# Interface substitutions in a minibinder against a DUF4404 family protein

The site on this DUF4404 family protein from Gammaproteobacteria posed a problem of mixed chemistry. Its largely helical surface placed nonpolar methionine and proline side chains among asparagines, glutamates and arginines, so a binder had to cover the greasy patches without depriving the polar groups of partners. All structures and binding outcomes described here were computed, and none was measured in an experiment.

Target sequence: MWWRKCTNRSFIRPMPEKNLQQLINQLREEIAQLPESDHSARERLTTLVTDLEARLEAPDPQDHDTLVQNVRESIRHLEVEHPRTTGVLNHIMMTLSNMGI

Starting minibinder, 78 residues: MELIEIVEERMQIVLAMKEVLYEMIINLRERIRRAEERGNEEKAERLRRRLEVLQERIRSLNEALYKLDDIRRALRRQ

Folding the sequences together gives this model.
Amino acid sequence: MWWRKCTNRSFIRPMPEKNLQQLINQLREEIAQLPESDHSARERLTTLVTDLEARLEAPDPQDHDTLVQNVRESIRHLEVEHPRTTGVLNHIMMTLSNMGI
Amino acid sequence: MELIEIVEERMQIVLAMKEVLYEMIINLRERIRRAEERGNEEKAERLRRRLEVLQERIRSLNEALYKLDDIRRALRRQ
């Protein structure tokens, strides 16, 4: 049918998936909300953000697997204490893996 | 259905299960905090043991997710 063949209702389309840039921005927001006393988590995540931004600016396939492993390690260390932050990391890990060569 | 699509579907299921566990962990940590504030150490200890069970489950899901992702990446290289 029908209407949609001639009068497609394209405004109902599913929203596109978040890209890596948007997820990095979310991660920055989560880092800003961490307690100041949680220095190890803040340091680890800040380093990870730097690495993710470098990946966006100059894609290097040789660094890709290392970056995925670093995200996995951050998830492992944070998921009980910081489940919201870890949720963002899971999406980042999936996005990186989808981009893999 | 192709093998890579089956693997990707299972990864989404595992990720959804992890999201449910995150919500349960958030709720449980708040309940532990409240029990401690009221001085109810018996309840706090019961809740901490439940948190340990959730931690073990999420570790198992991590292993499954990472193995599935490794398989998916290997399939893409073929």

In the starting model, binder helix 1 ran along the target from Met94, past Asn90 and Pro83, to Glu81. Helix 2 ran back from target Val80 and Glu79, past Arg72 and Met93, to Ser97 and Asn98. Each mutant was made from, and compared with, the current lead, meaning the best design up to that point.

## 1. M11F and L15V

Combining M11F with L15V sharply lowered predicted affinity. On binder helix 1, Met11 had rested against target Met94, and Leu15 against target Asn90. The mutant could not be placed reliably on the target. A rigid ring at position 11 or a shorter, branched side chain at position 15 could each have spoiled the fit.

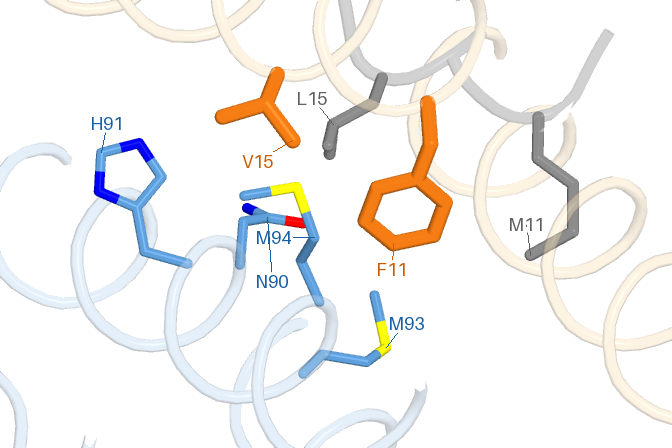
M11F and L15V near target Asn90, Met93 and Met94, with old side chains gray, new ones orange and target residues blue. Only one of the repeated predictions is pictured each time, with dashes for its possible hydrogen bonds; the text follows the consensus of the predictions, so the two can differ.

## 2. Y66S and D70H

Predicted affinity fell steeply with Y66S and D70H. On binder helix 2, Tyr66 had lain against target Arg72 and Met93, while Asp70 formed a salt bridge with that arginine. No dependable complex emerged. Serine lacks the aromatic surface and histidine the negative charge, so either loss may have mattered.

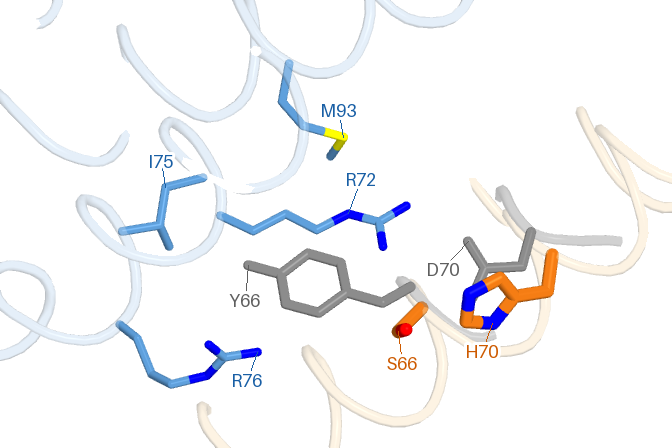
Y66S and D70H, overlaid on the earlier pose, near target Arg72, Arg76 and Met93.

## 3. Y22H and D70Y

The Y22H and D70Y mutant had much lower predicted affinity. Binder Tyr22 in helix 1 had covered target Pro83, Thr86 and Gly87 and hydrogen-bonded to Asn90. The pair shrank this ring and removed the charge that binder Asp70 offered target Arg72. Their effects could not be separated, and the binding mode was uncertain.

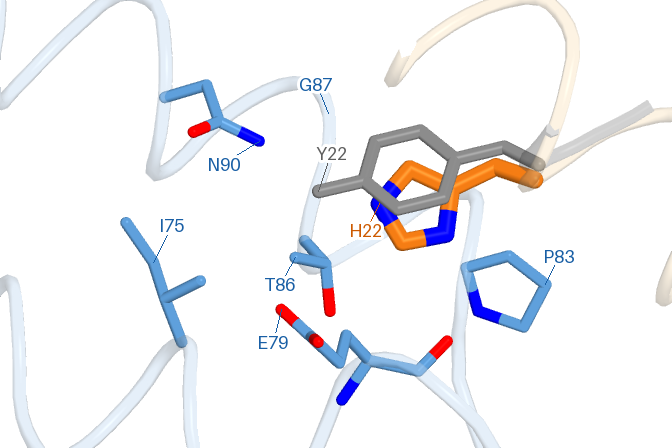
Y22H, overlaid on the earlier pose, near target Pro83, Thr86, Gly87 and Asn90.

## 4. N62K

N62K alone caused a large fall in predicted affinity. Binder Asn62 in helix 2 had hydrogen-bonded to target Glu79. Although lysine can pair with glutamate, no credible bound arrangement was found, which suggested that a short polar side chain suited this space better than a long one of complementary charge.

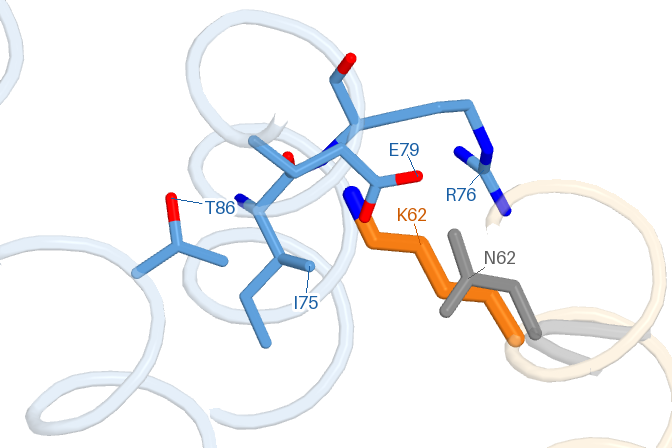
N62K, overlaid on the earlier pose, near target Ile75, Arg76 and Glu79.

## 5. K18Q and R77G

Together, K18Q and R77G greatly reduced predicted affinity. Binder Lys18 in helix 1 had hydrogen-bonded to target Asn90, whereas binder Arg77 only grazed target Ile101. The mutant's placement was unresolved. Shortening the hydrogen-bond donor and loosening the end of helix 2 with glycine were both possible causes.

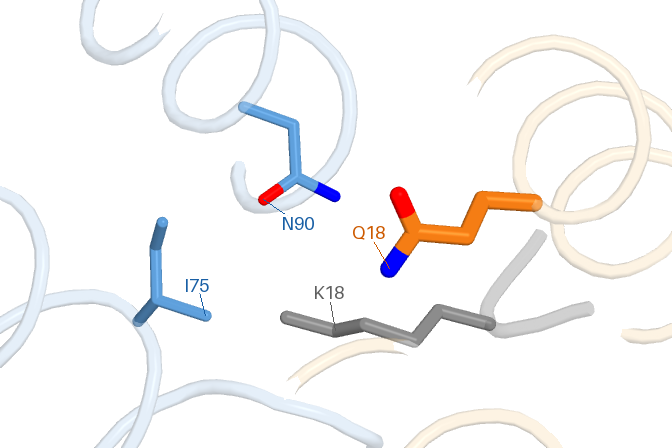
K18Q beside target Ile75 and Asn90.

## 6. D69T

With D69T, predicted affinity fell. Binder Asp69 in helix 2 had made a salt bridge to target Arg72 and a hydrogen bond to Ser97, but threonine merely brushed the serine. The binder shifted, bringing its Leu15 against target Met94 and its Glu19 into a hydrogen bond with target His91, while its Arg29 stopped packing against target Glu81. The gains apparently did not repay the loss of the carboxylate.

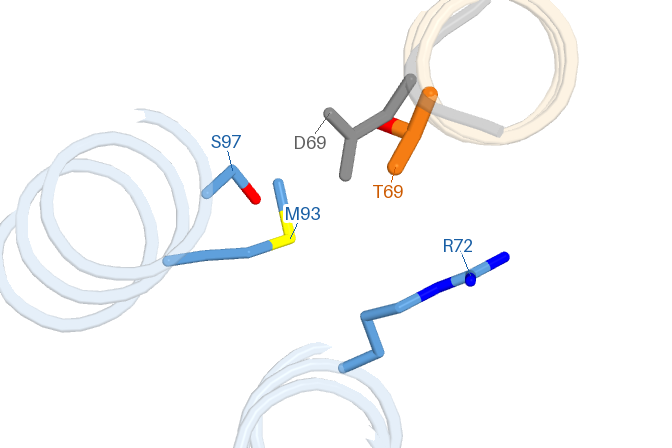
D69T beside target Arg72, Met93 and Ser97.

## 7. Y66D and D69T

Pairing Y66D with D69T drove predicted affinity far down. The binder gave up both the Tyr66 ring over target Arg72 and Met93 and the Asp69 carboxylate, and no reliable pose remained. Because D69T alone had cost less, Y66D appeared to add damage in this background, despite offering an acid near the target arginine.

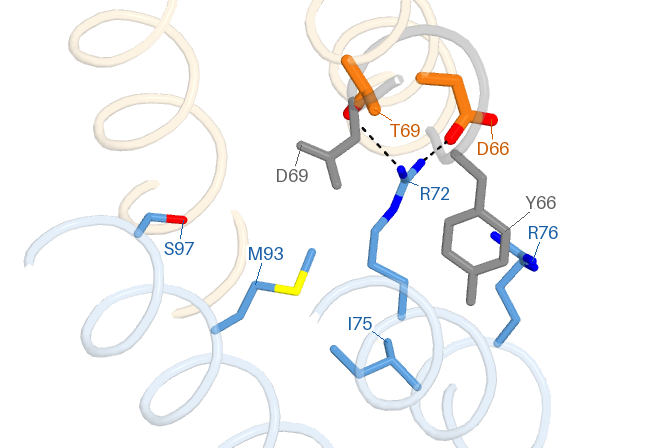
Y66D and D69T near target Arg72, Met93 and Ser97.

## 8. L65R and D70E

A steep drop in predicted affinity followed L65R and D70E. Binder Leu65 in helix 2 had made nonpolar contact with target Met93, and binder Asp70 had paired with target Arg72. Forcing a charge against methionine was a plausible penalty, but the mutant had no trustworthy pose, and the longer acid could also have contributed.

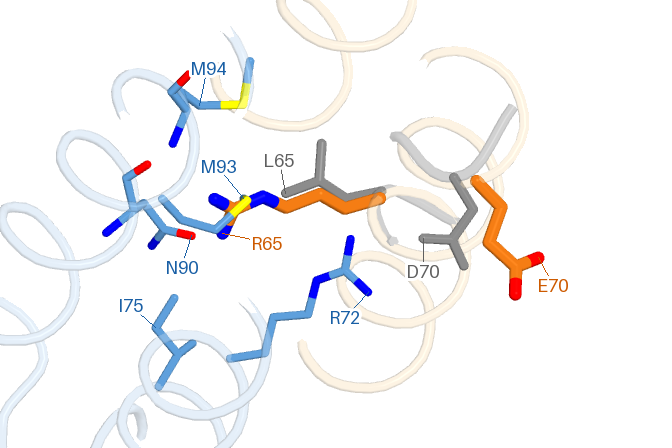
L65R and D70E, overlaid on the earlier pose, near target Arg72, Met93 and Met94.

## 9. Y22I

Predicted affinity rose with Y22I. Isoleucine kept the tyrosine's contact with target Pro83 but gave up those with Thr86, Gly87 and Asn90. Elsewhere, binder Leu15 reached target Met94, and binder Glu19 and Arg29 gained hydrogen bonds to target His91 and the Val80 backbone, respectively. A compact nonpolar side chain may have let helix 1 settle better along its length. This mutant became the current lead.

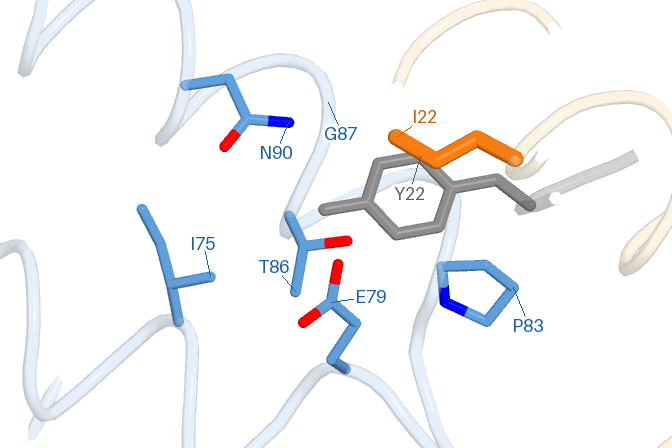
Y22I near target Pro83, Thr86, Gly87 and Asn90.

## 10. E63Y

E63Y lowered predicted affinity. In the current lead, binder Glu63 in helix 2 formed a salt bridge with target Arg76. Tyrosine found no lasting partner, and binder Tyr66 also lost contact with that arginine. The glutamate may therefore have both neutralized the target side chain and held it against the neighboring ring.

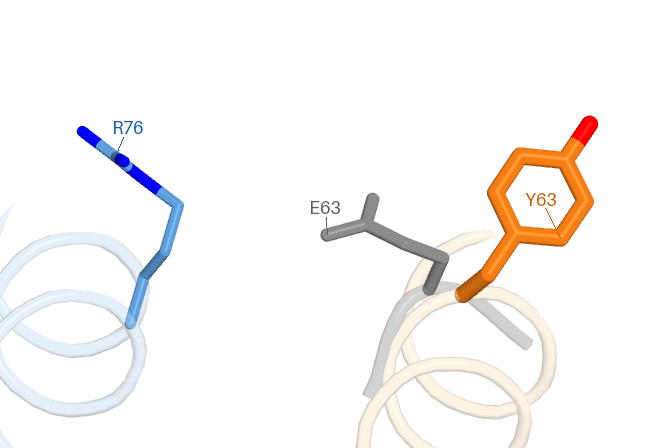
E63Y beside target Arg76.

## 11. I22H and R73Q

With I22H and R73Q, predicted affinity fell a long way. Binder Ile22 had sat against target Pro83, and binder Arg73 in helix 2 had paired with target Asp65 while lying near the like charge of target Arg72. No convincing complex was obtained. Any relief of repulsion was presumably outweighed by the lost salt bridge, the more polar residue at position 22, or both.

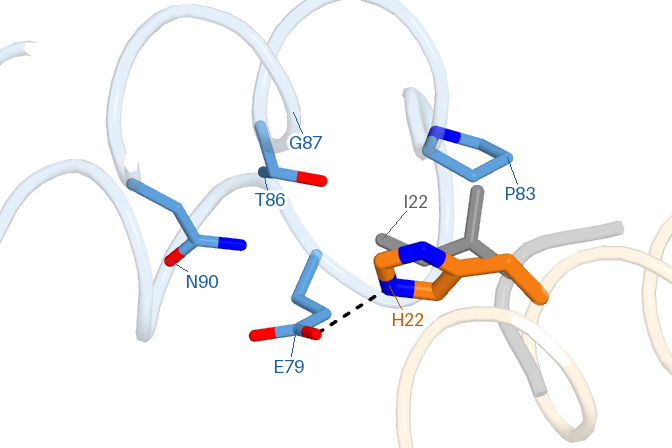
I22H near target Glu79, Pro83 and Thr86.

## 12. K18Q and Q55K

K18Q with Q55K left predicted affinity essentially unchanged. Binder Gln18 preserved the hydrogen bond to target Asn90. In helix 2, where Gln55 had skimmed target Val80, lysine packed against it and formed a salt bridge with target Glu81. The pose moved: binder Ile58 met target Val80, binder Asn62 switched its hydrogen bond from target Glu79 to Asn90, and binder Arg29 lost its bond to the Val80 backbone. Gains and losses seemed to cancel, and neither substitution was kept.

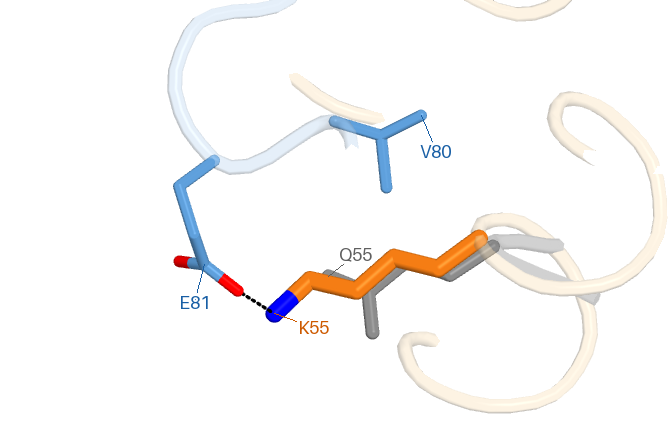
Q55K near target Val80 and Glu81, with the previous binder overlaid on the new pose.

## 13. I58M and R76S

I58M and R76S produced a large rise in predicted affinity. In helix 2, binder Met58 touched target Glu79 more lightly than isoleucine had. Binder Arg76 had hydrogen-bonded to the backbone of target Ser97, whereas serine lay against Ile101 in a target loop. Binder Arg72 also reached Ile101, although binder Arg29 lost contacts with target Pro83 and the Glu81 backbone. The smaller residue may have made room for the target's tail, but neither substitution was tested alone. Both were carried forward.

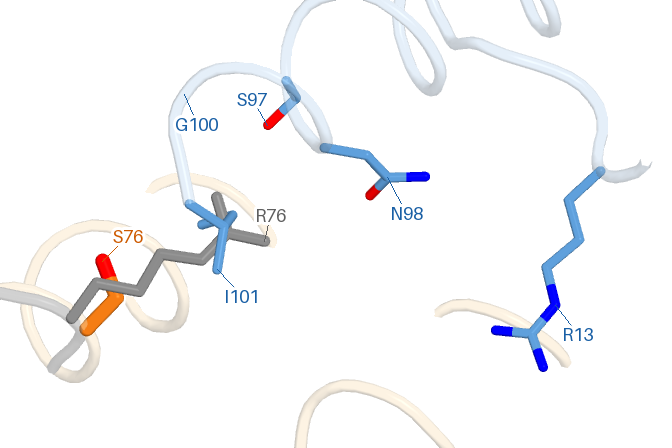
Binder R76S near target Ser97, Asn98 and Ile101.

## 14. E19L

Predicted affinity dropped sharply with E19L. Binder Glu19 in helix 1 had only marginal contact with target His91 in the current lead, as did the leucine that replaced it. The pose shifted, but the contacts did not explain a loss of this size.

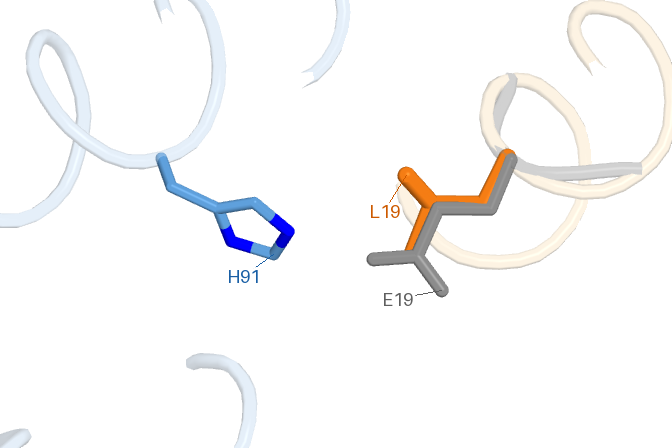
E19L beside target His91, with the previous binder overlaid on the new pose.

## 15. I22H and S76M

The I22H and S76M mutant fell far below the current lead in predicted affinity. Binder His22 retained contact with target Pro83 and added packing and a hydrogen bond to Glu79, while binder Met76 still met target Ile101. However, the pose changed, and binder Leu15, Ile25 and Ile26 lost their packing against target Met94, Pro83 and Arg84, respectively. The new polar contact seemed a poor exchange for packing along helix 1, whichever substitution caused the movement.

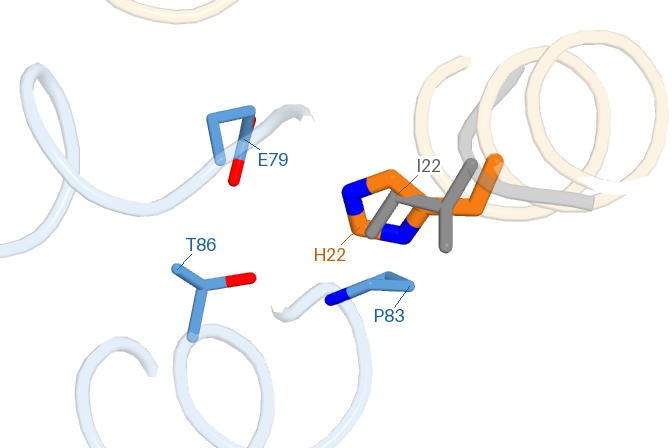
I22H near target Glu79, Pro83 and Thr86, with the previous binder overlaid on the new pose.

## 16. K18R

K18R cut predicted affinity severely. Arginine kept the lysine's hydrogen bond to target Asn90 and also packed against that residue. Binder Arg29 regained its bond to the target Glu81 backbone, and binder Arg59 and Leu65 picked up target Glu79 and Met94, respectively. These contacts left the fall unexplained, a reminder that a busier interface need not be a better one.

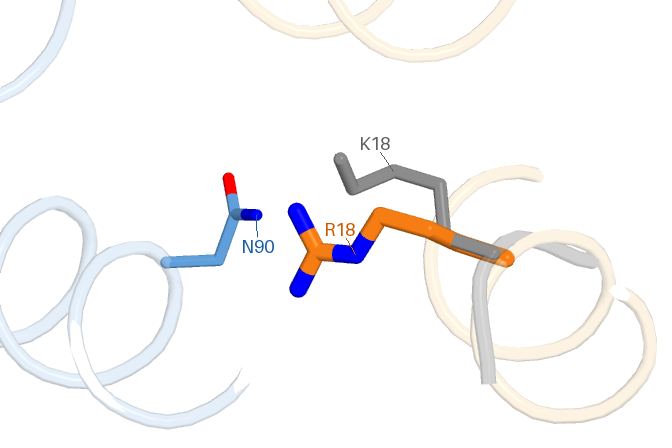
K18R beside target Asn90, with the previous binder overlaid on the new pose.

## 17. M24K

M24K raised predicted affinity. Neither side chain at this helix 1 position made persistent contact with the target. Even so, binder Arg29 recovered its contacts with target Pro83 and the Glu81 backbone, and binder Leu65 reached target Met94. The effect was probably indirect, perhaps because lysine suited a position facing solvent. The substitution was retained in the current lead.

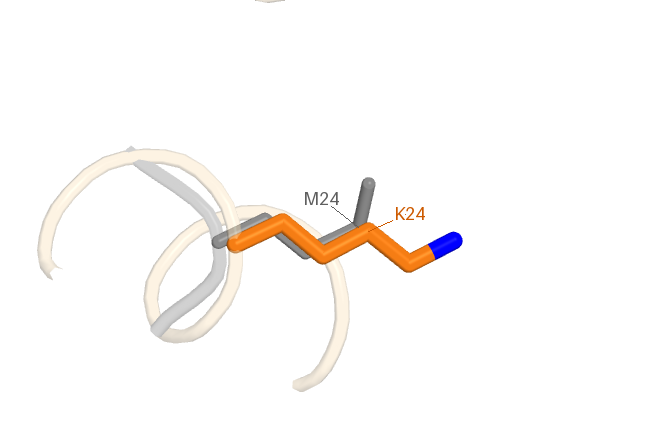
M24K, with the previous binder overlaid on the new pose and no target residue near enough to draw.

## 18. I22Y and D69F

Introducing I22Y and D69F brought a large decline in predicted affinity. The first restored the less favored tyrosine opposite target Pro83, and the second put a nonpolar ring where aspartate had engaged target Arg72 and Ser97. The complex could not be modelled with confidence. Earlier single substitutions at these positions suggested that both changes could have contributed.

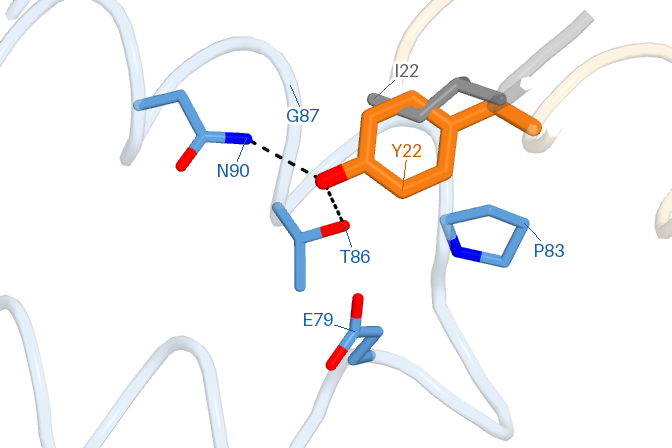
I22Y near target Pro83, Thr86, Gly87 and Asn90.

## 19. L15P and N62W

Predicted affinity fell heavily with L15P and N62W. Binder Leu15 had contacted target Asn90 and Met94, and binder Asn62 had hydrogen-bonded to target Glu79. No well-defined pose was found. Proline may have disrupted helix 1, and tryptophan may have crowded a space that suited a small polar residue.

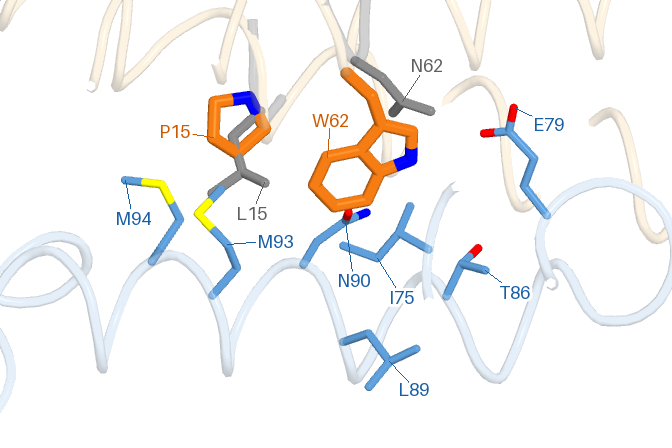
L15P and N62W, overlaid on the earlier pose, near target Glu79, Asn90 and Met94.

## The final design and the target's preferences

The best design was mutant 17, which carried Y22I, M24K, I58M and R76S and had much higher predicted affinity than the starting minibinder.

Final sequence: MELIEIVEERMQIVLAMKEVLIEKIINLRERIRRAEERGNEEKAERLRRRLEVLQERMRSLNEALYKLDDIRRALSRQ

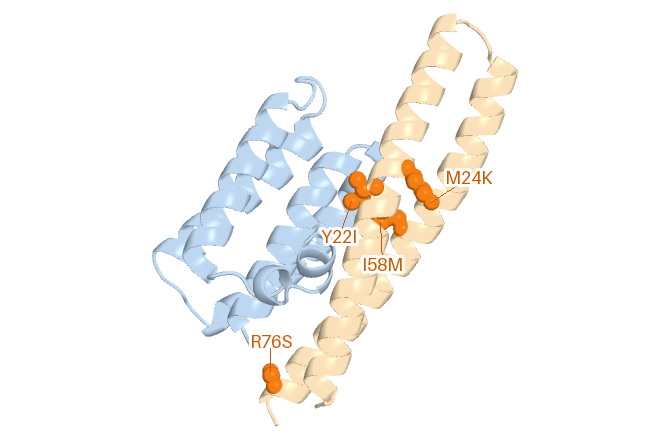
The final complex, with the target pale blue, the binder pale orange and the side chains from Y22I, M24K, I58M and R76S as orange spheres.

The predictions favored a nonpolar core shared between the two helices. Binder Met11, Leu15 and Leu65, with the aromatic Tyr66, covered target Met93 and Met94, while binder Ile22, Ile25 and Ile26 gathered around target Pro83. At position 22, compact isoleucine was preferred to tyrosine, and every mutant with histidine there fared badly, although each carried a second change.

Around this core, the favored design matched the target's polar groups. Binder Asp69 and Asp70 paired with target Arg72, binder Glu63 with target Arg76, and binder Arg29 with target Glu81. The short amide of binder Asn62 bonded to target Glu79, and binder Arg72 bonded to target Ser97 and Asn98. A small residue at binder position 76, next to target Ile101, was favored in combination with Met58, and lysine was preferred to methionine at position 24, away from the interface.

The predictions argued against removing the acids at binder positions 63 and 69 and, less directly, against losing the Tyr66 ring, adding charge at position 65 or putting proline in helix 1. They also favored leaving binder Lys18, Glu19 and Asn62 in place, since even a conservative replacement, an added nonpolar group or a complementary charge could greatly lower predicted affinity.